# Side-chain swaps in an antibody Fv against a CARDB domain

The starting design is an antibody Fv directed at a CARDB domain-containing protein from Katanobacteria.

Target: MGQVLPTQFQGENASIPWVLSFTWATTVSSPTSVTAYKNGSDVSSTVLSGSNSVSGTNLTLKNLGSTTGGELYIIDIVVAVDGVTDEWWLPVQVLKETTGKTT

Starting design: VH: EVQLQESGAELVRPGTSVKMSCKAAGYEAGLSIIGWVKQRPGHGLEWIGDIFLLLGRTNYNEKFKGKATLTADTSSSTAYMQLSSLTSEDSALYYCARRDHSYGNKMAYWGQGTLVTVSA VL: DIVMTQSPASLSASVGETVTITCRASENIYIRLTWYQQKQGKSPQLLVYNANNLAEGVPSRFSGSGSGTQFSLKINSLQPEDFGSYYCQHYTGRLLTFGTGTKLEIK

Computed backbone of the complex, before any changes:
Amino acid sequence: MGQVLPTQFQGENASIPWVLSFTWATTVSSPTSVTAYKNGSDVSSTVLSGSNSVSGTNLTLKNLGSTTGGELYIIDIVVAVDGVTDEWWLPVQVLKETTGKTT
Amino acid sequence: EVQLQESGAELVRPGTSVKMSCKAAGYEAGLSIIGWVKQRPGHGLEWIGDIFLLLGRTNYNEKFKGKATLTADTSSSTAYMQLSSLTSEDSALYYCARRDHSYGNKMAYWGQGTLVTVSA
Amino acid sequence: DIVMTQSPASLSASVGETVTITCRASENIYIRLTWYQQKQGKSPQLLVYNANNLAEGVPSRFSGSGSGTQFSLKINSLQPEDFGSYYCQHYTGRLLTFGTGTKLEIK
């Protein structure tokens, strides 16, 4: 079982390529898998677009977009860091951009 | 603040099963990964496995596959561990622990332990 | 599986002494090592993570070092509250393993 990262926030109209920075590492491989879950269901084909990339020890994920405001998405990232495959869970709370808005 | 509350001590007979609980409270309790650790008197710590409460996703120490079953109730942020086919070797103190949300796989928060005594 | 071996298994020391506990991994675990302290009758407590980072509230007389397969926990100027058991733990991949433990006793 991997690690649950701090919850991130994005607006429902955003398309964000979240970045995992492995500052302690020497090497980061291309991920084995990157999967998005909503309510326990794989919704990757709906909400993930583009490609993953690695630069140095930074892993840039596919864009998370076409999301529904108010929903919590869990991004499951399986990647080898310093030759060891780890699993990371990135929770992303998507905000309704028309509810609670001031201005 | 994060807190873990484990269920009370159990006195059980060999060959039976026991189920214990670990309720997480505090910041983002529903996003907890709860690990389980066995400690026999005078012995060290053994990692049993863990569970991501939100998804029910489990990971086991191979030694405990078939012995331990981890489940979760997401509505109450509670993890459960069932031990089956109990023997005297299962008499131990069982901790639950919550992993920190930061990088690194560290068990920052621990329950008080559940004592299981298997006795004829 | 990765085997974590601590030395010594037990250690007697006096208040004011400096002690070093070692932890050896059977494979390269880089800096993925954590130290816990367990006082008699209490739950384990986090001391050091990522080999050399002190957890919040841990006195500066504790220090961790090492990488790869060889790690050490050093306790300068032992205090009465430092006696108890110490465990290292690795976290690589999806698995965790605790070390064999070191019991630190008052002389």

Every structure and outcome here is computed, with no measured affinity behind it. Numbering is sequential along each chain, and binder residues are marked VH or VL.

The VH loops cover the target's N-terminal stretch and neighboring strands. VH I33 and F52 rest against target M1 and V4, VH L31 meets target P91, and VH L54 and L55 meet target I74 and W89, respectively. VH R57 forms salt bridges with target D76 and E87, while VL R32 and R94 pair with target D86 and E87.

## VH H101L

Is binding to the target diminished in the VH H101L variant?

Result: Yes, it is predicted to be weaker than in the starting design, which remains the running best.

Histidine and leucine both contact target V4 from CDR-H3. Elsewhere, VH I33 gains contact with target W89 and VH R57 loses it. The flat, polar ring may suit this spot better, though the contacts do not show why.

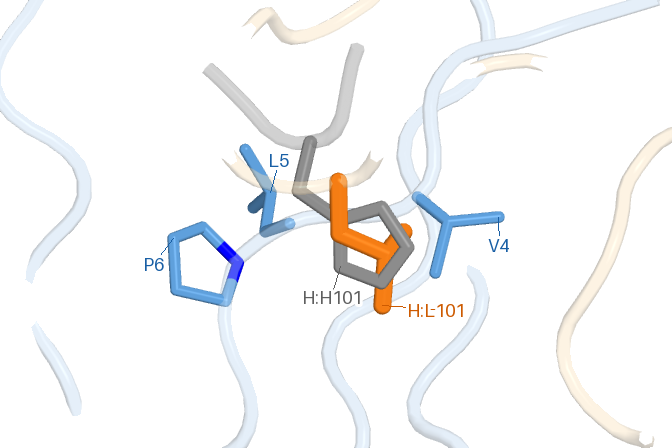
VH H101L beside target V4, L5 and P6, with the old side chain gray, the new one orange and target residues blue. In every panel, a dashed line is a polar contact in that particular model; some don't hold up in repeat predictions, and the text doesn't count them.

## VH G30D + VH L54Q + VH M107F + VL Y91N

What do you predict for complex formation with these swaps together?

Result: Complex formation is predicted to be favored, and this variant becomes the running best.

In CDR-H2, VH Q54 keeps leucine's contact with target I74. VH D30 grazes target L72, where glycine had no steady partner. VL N91 brushes target M1 instead of Q3, and VH 107 makes no lasting contact either way. VH L55 gains target Y37, while VH R99 loses its hydrogen bonds to the target backbone. No single swap can take the credit.

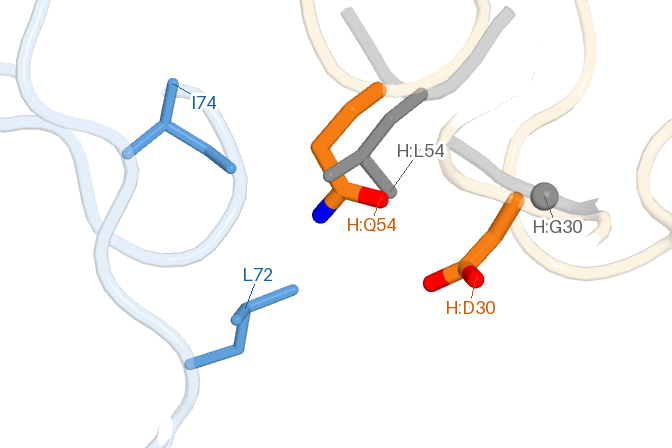
VH L54Q and G30D with target L72 and I74.

## VH R57L

If the binder carried VH R57L, would its binding get stronger?

Result: No, it is predicted to weaken sharply, so the swap is dropped.

This CDR-H2 arginine bridges to target D76 and E87, hydrogen-bonds to Y37 and lies against W89. Leucine only skims target M1 and W89. Removing the positive charge beside an acidic pair is the likely cost.

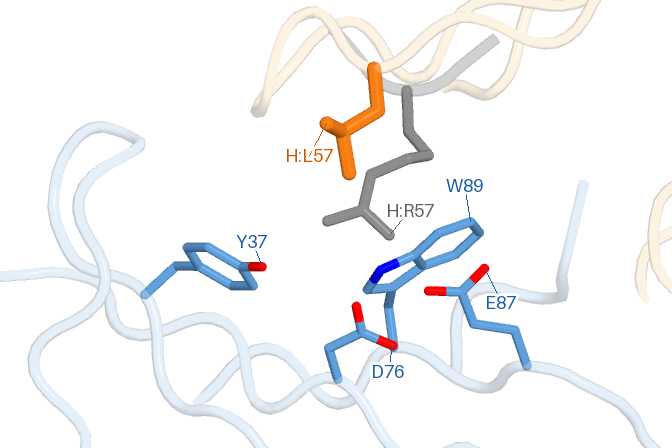
VH R57L with target Y37, D76, E87 and W89.

## VL L96W

Is binding diminished in the VL L96W variant?

Result: No, predicted binding is enhanced, making this the running best.

The CDR-L3 leucine touches target M1, whereas tryptophan has no steady target contact in this model. However, VH Q54 gains target L72, and VH R99 regains its hydrogen bond to the backbone of target G2. The larger ring may help indirectly by settling the loops.

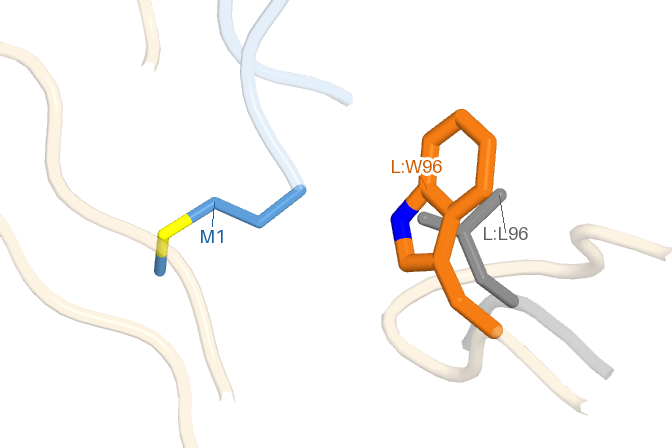
VL L96W beside target M1.

## VH E28D + VH F52M + VH N59I + VL G93E

How do you expect this combination to affect complex formation?

Result: Complex formation is predicted to be strongly disfavored, and the running best stands.

Beforehand, VH E28 hydrogen-bonds to target T7, VH F52 sits against target V4 and W89, VH N59 grazes target M1, and VL G93 makes a backbone hydrogen bond with that methionine. The variant cannot be placed reliably, so its contacts are unknown and no one swap can be blamed.

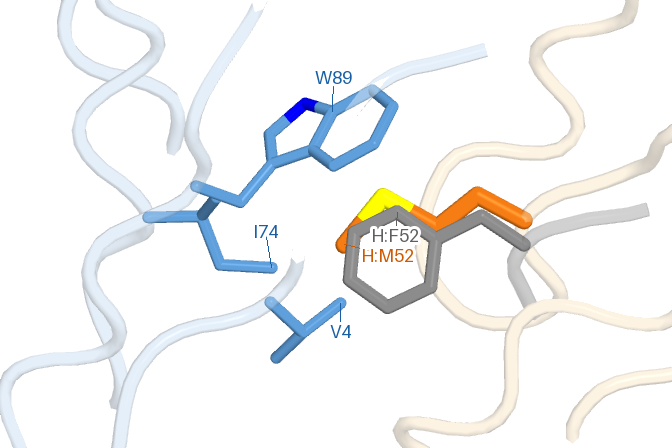
VH F52M with target V4, I74 and W89.

## VH I33P

Would carrying VH I33P strengthen binding?

Result: No, modelled binding is much weaker, and isoleucine stays.

Proline keeps this CDR-H1 position's contacts with target V4 and W89 and adds M1. Yet VH L31 loses target P91, VH Q54 loses target L72, and VH H101 loses target L5. Proline's constrained backbone and missing amide hydrogen may shift the surrounding loops.

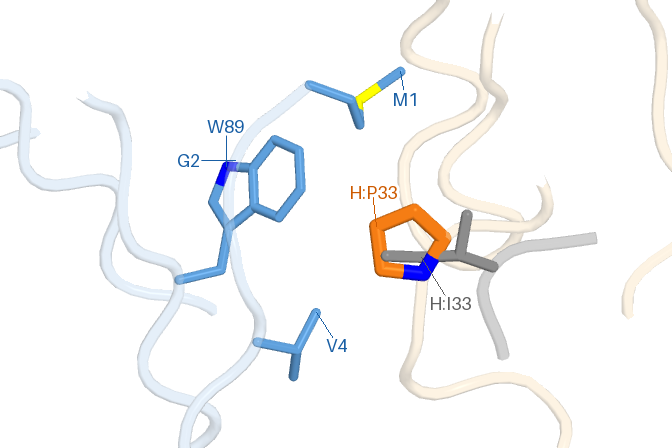
VH I33P with target M1, G2, V4 and W89.

## VH F52L

Does the VH F52L variant show diminished binding?

Result: Yes, predicted binding is greatly diminished, so phenylalanine is kept.

From CDR-H2, the aromatic ring spans target V4 and W89, while leucine reaches only W89. Both are hydrophobic, which suggests that the ring's size and shape matter here.

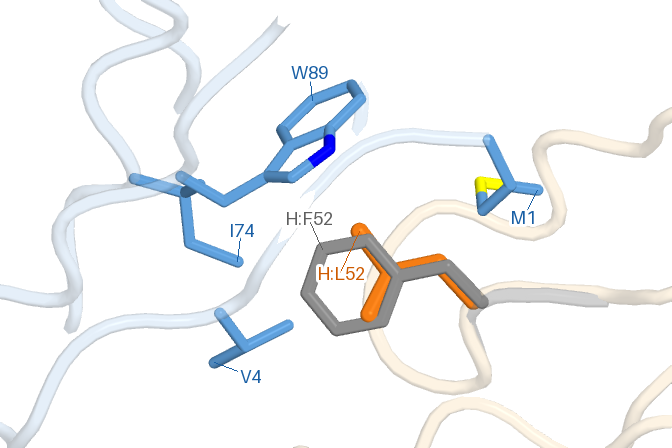
VH F52L with target M1, V4, I74 and W89.

## VH L31I + VH Q54H + VH L55A + VL R94K

What is your prediction for the complex with these swaps?

Result: Its formation is predicted to be heavily disfavored, and none is carried forward.

In the running best, VH L31 contacts target P91, VH Q54 target L72 and I74, VH L55 target Y37 and I74, and VL R94 target M1. No dependable binding arrangement emerges for the variant. Reshaping several packing residues at once may spoil the fit, but their effects cannot be separated.

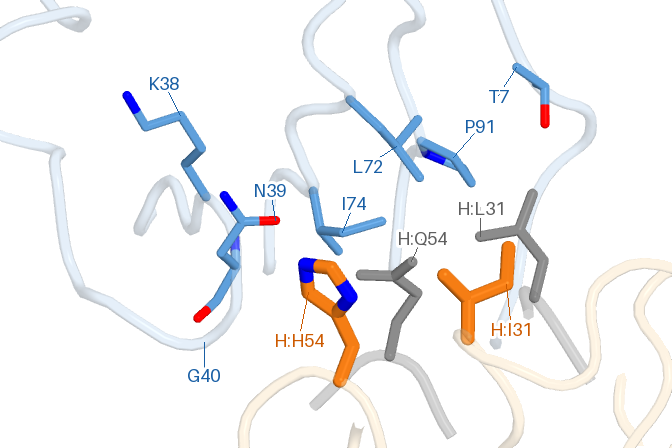
VH L31I and Q54H near target T7, L72, I74 and P91.

## VH Q54I

If the binder carried VH Q54I, would it bind more tightly?

Result: No, binding is expected to weaken instead, and glutamine stays.

Glutamine reaches both target L72 and I74. Isoleucine keeps only I74, and VH I33 loses target W89. Even beside hydrophobic residues, a longer, flexible side chain may fit better than one branched near the backbone.

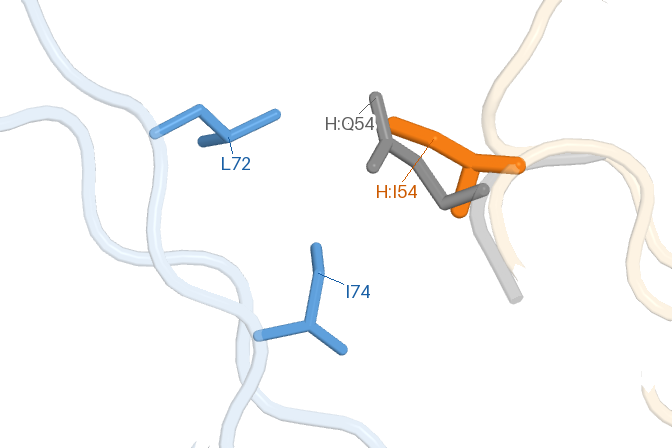
VH Q54I with target L72 and I74.

## VH L55F

Is binding reduced in the VH L55F variant?

Result: Yes, the predicted reduction is large, and the swap is discarded.

Phenylalanine retains this CDR-H2 leucine's contacts with target Y37 and I74 and adds G40, but neighboring VH Q54 loses target L72. The bulkier ring may nudge the loop out of place.

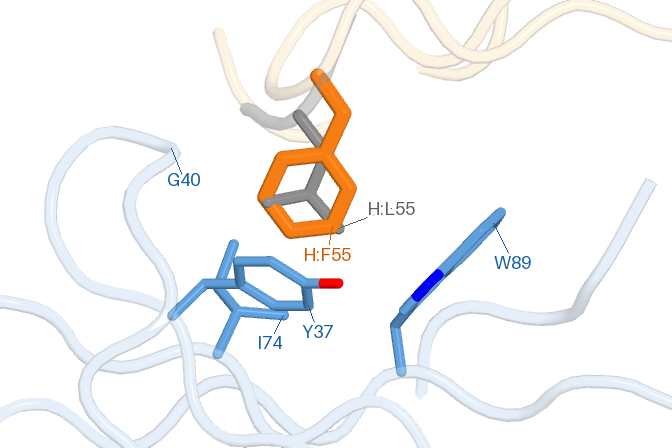
VH L55F with target Y37, G40, I74 and W89.

## VH L55F + VH R57Y + VH R99Q + VL R94K

What outcome do you predict for complex formation with this set?

Result: It is predicted to be strongly disfavored, leaving the running best unchanged.

The swaps alter VH L55 beside target Y37 and I74, VH R57 at the acidic pair, VH R99 at the target G2 backbone, and VL R94 beside target M1. The variant's placement is too uncertain to read contacts. VH L55F is costly alone, and losing the VH R57 charge plausibly adds to that.

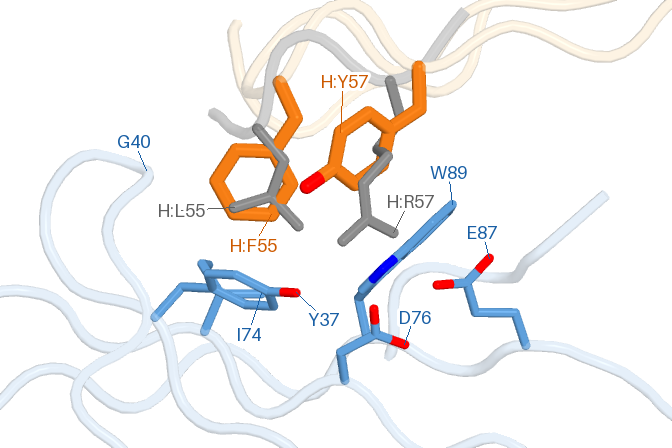
VH L55F and R57Y with target Y37, I74, D76, E87 and W89.

## VH K106R

With VH K106R, would binding get stronger?

Result: Yes, it is predicted to strengthen, and this variant becomes the running best.

Neither side chain at this CDR-H3 position steadily touches the target, and both are positive. The contacts do not explain the gain, although arginine might help support the loop.

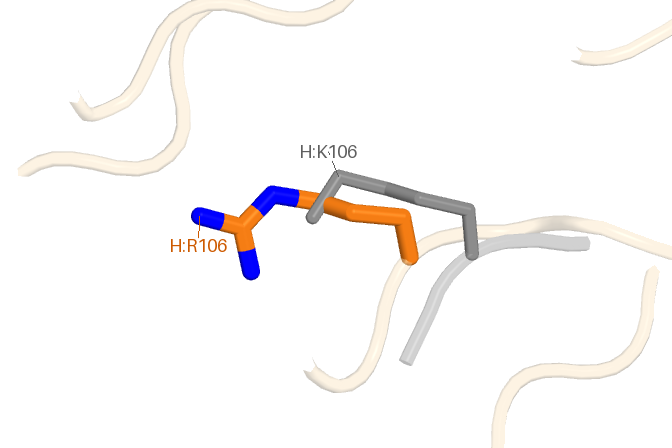
VH K106R, with no target residue near enough to be drawn.

## VH L31K

Is binding diminished in the VH L31K variant?

Result: Yes, computed binding falls steeply, so leucine stays.

In CDR-H1, lysine keeps leucine's contact with target P91 and adds L72. Meanwhile VH Q54 loses target L72, VH H101 loses target L5, and VH N105 loses its hydrogen bond to the target V4 backbone. A charge may be poorly accommodated on this nonpolar patch.

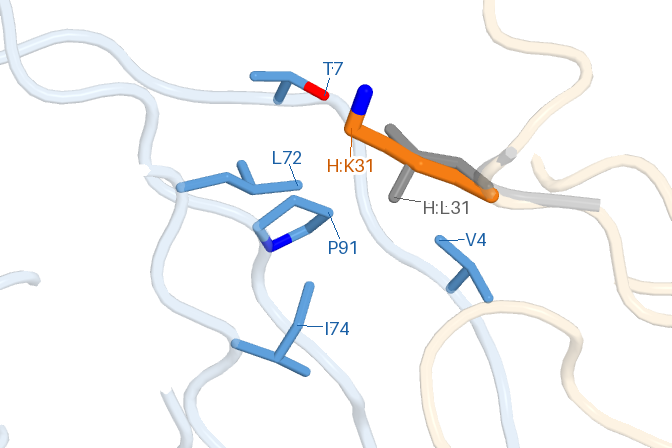
VH L31K with target V4, T7, L72, I74 and P91.

## VH R57N

How do you expect VH R57N to affect complex formation?

Result: Complex formation is predicted to be far less favorable, and arginine is retained.

Asparagine still touches target W89 but loses the salt bridges to D76 and E87 and the hydrogen bond to Y37. Both neutral replacements, leucine and asparagine, fare badly, suggesting a need for reach and positive charge.

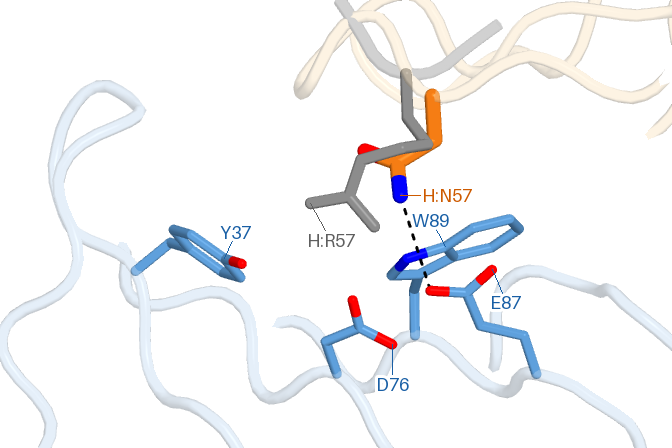
VH R57N with target Y37, D76, E87 and W89.

## VH L31E

If the binder carried VH L31E, would its binding improve?

Result: No, it is predicted to weaken, and the running best stands.

Glutamate keeps target P91, adds L72 and hydrogen-bonds to T7. That bond may partly offset the cost of placing a charge here, since the setback is smaller than with lysine. Leucine outperforms either charge.

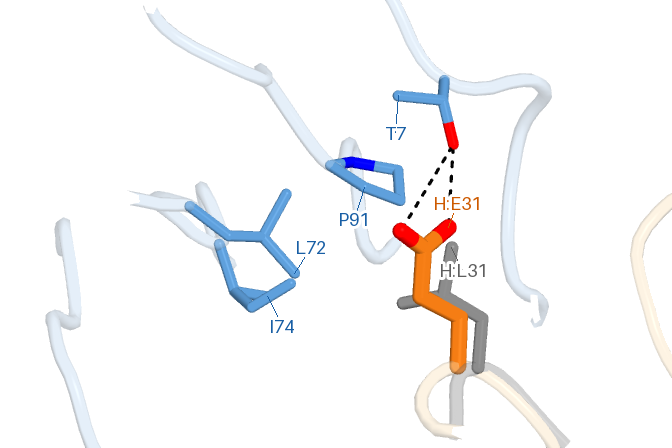
VH L31E with target T7, L72, I74 and P91.

## VH N105V

Does VH N105V diminish binding?

Result: Yes, predicted binding is much weaker, and the swap is dropped.

Both residues contact target Q3 from CDR-H3, but valine's side chain cannot supply asparagine's hydrogen bond to the target V4 backbone. VH H101 loses target L5 and P6, while VH Y103 gains target W24 and W88. The loop appears to shift without its polar anchor.

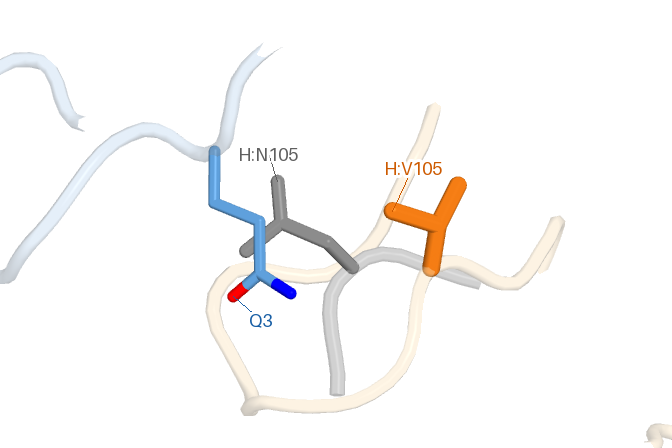
VH N105V beside target Q3, with the old binder overlaid on the new pose.

## The final design

The best design overall carries VH G30D + L54Q + K106R + M107F and VL Y91N + L96W. Its predicted binding is far better than the start's, and its interface is modelled with confidence. In this model, VL W96 does contact target M1.

Final design: VH: EVQLQESGAELVRPGTSVKMSCKAAGYEADLSIIGWVKQRPGHGLEWIGDIFLQLGRTNYNEKFKGKATLTADTSSSTAYMQLSSLTSEDSALYYCARRDHSYGNRFAYWGQGTLVTVSA VL: DIVMTQSPASLSASVGETVTITCRASENIYIRLTWYQQKQGKSPQLLVYNANNLAEGVPSRFSGSGSGTQFSLKINSLQPEDFGSYYCQHNTGRLWTFGTGTKLEIK

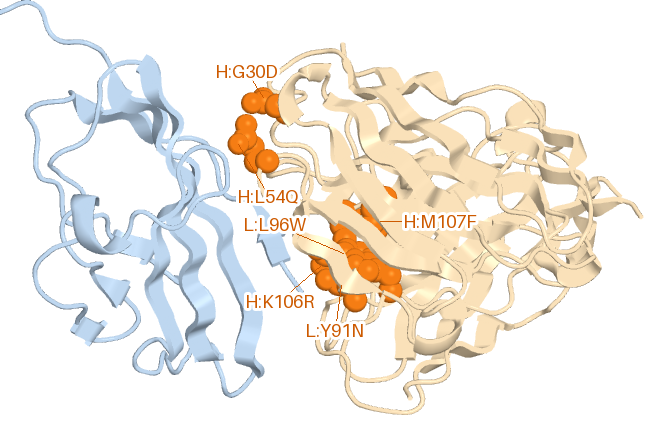
The whole final complex, with the target pale blue, the binder pale orange and side chains that differ from the start as orange spheres.

## What this target wants from a binder

The predictions favor a long, positive side chain at VH 57, where arginine meets target D76, E87 and Y37. Around it, they favor closely fitted hydrophobic residues: VH F52 and I33 against target V4 and W89, VH L55 against target Y37 and I74, and VH L31 against target P91. Glutamine at VH 54 spans target L72 and I74.

Along the target's N-terminal stretch, they favor VH N105 bonding to the V4 backbone and VH H101 beside L5 and P6. VH R99 and E28 add hydrogen bonds to target G2 and T7, though neither is tested alone. VL W96 and VH R106 are also favored, possibly through indirect effects.

The predictions argue against neutralizing VH 57, charging VH 31, shrinking VH 52, enlarging VH 55, putting proline at VH 33, or making VH 54, 101 or 105 branched and nonpolar. An added contact is no assurance of better predicted binding, particularly when neighboring residues lose theirs.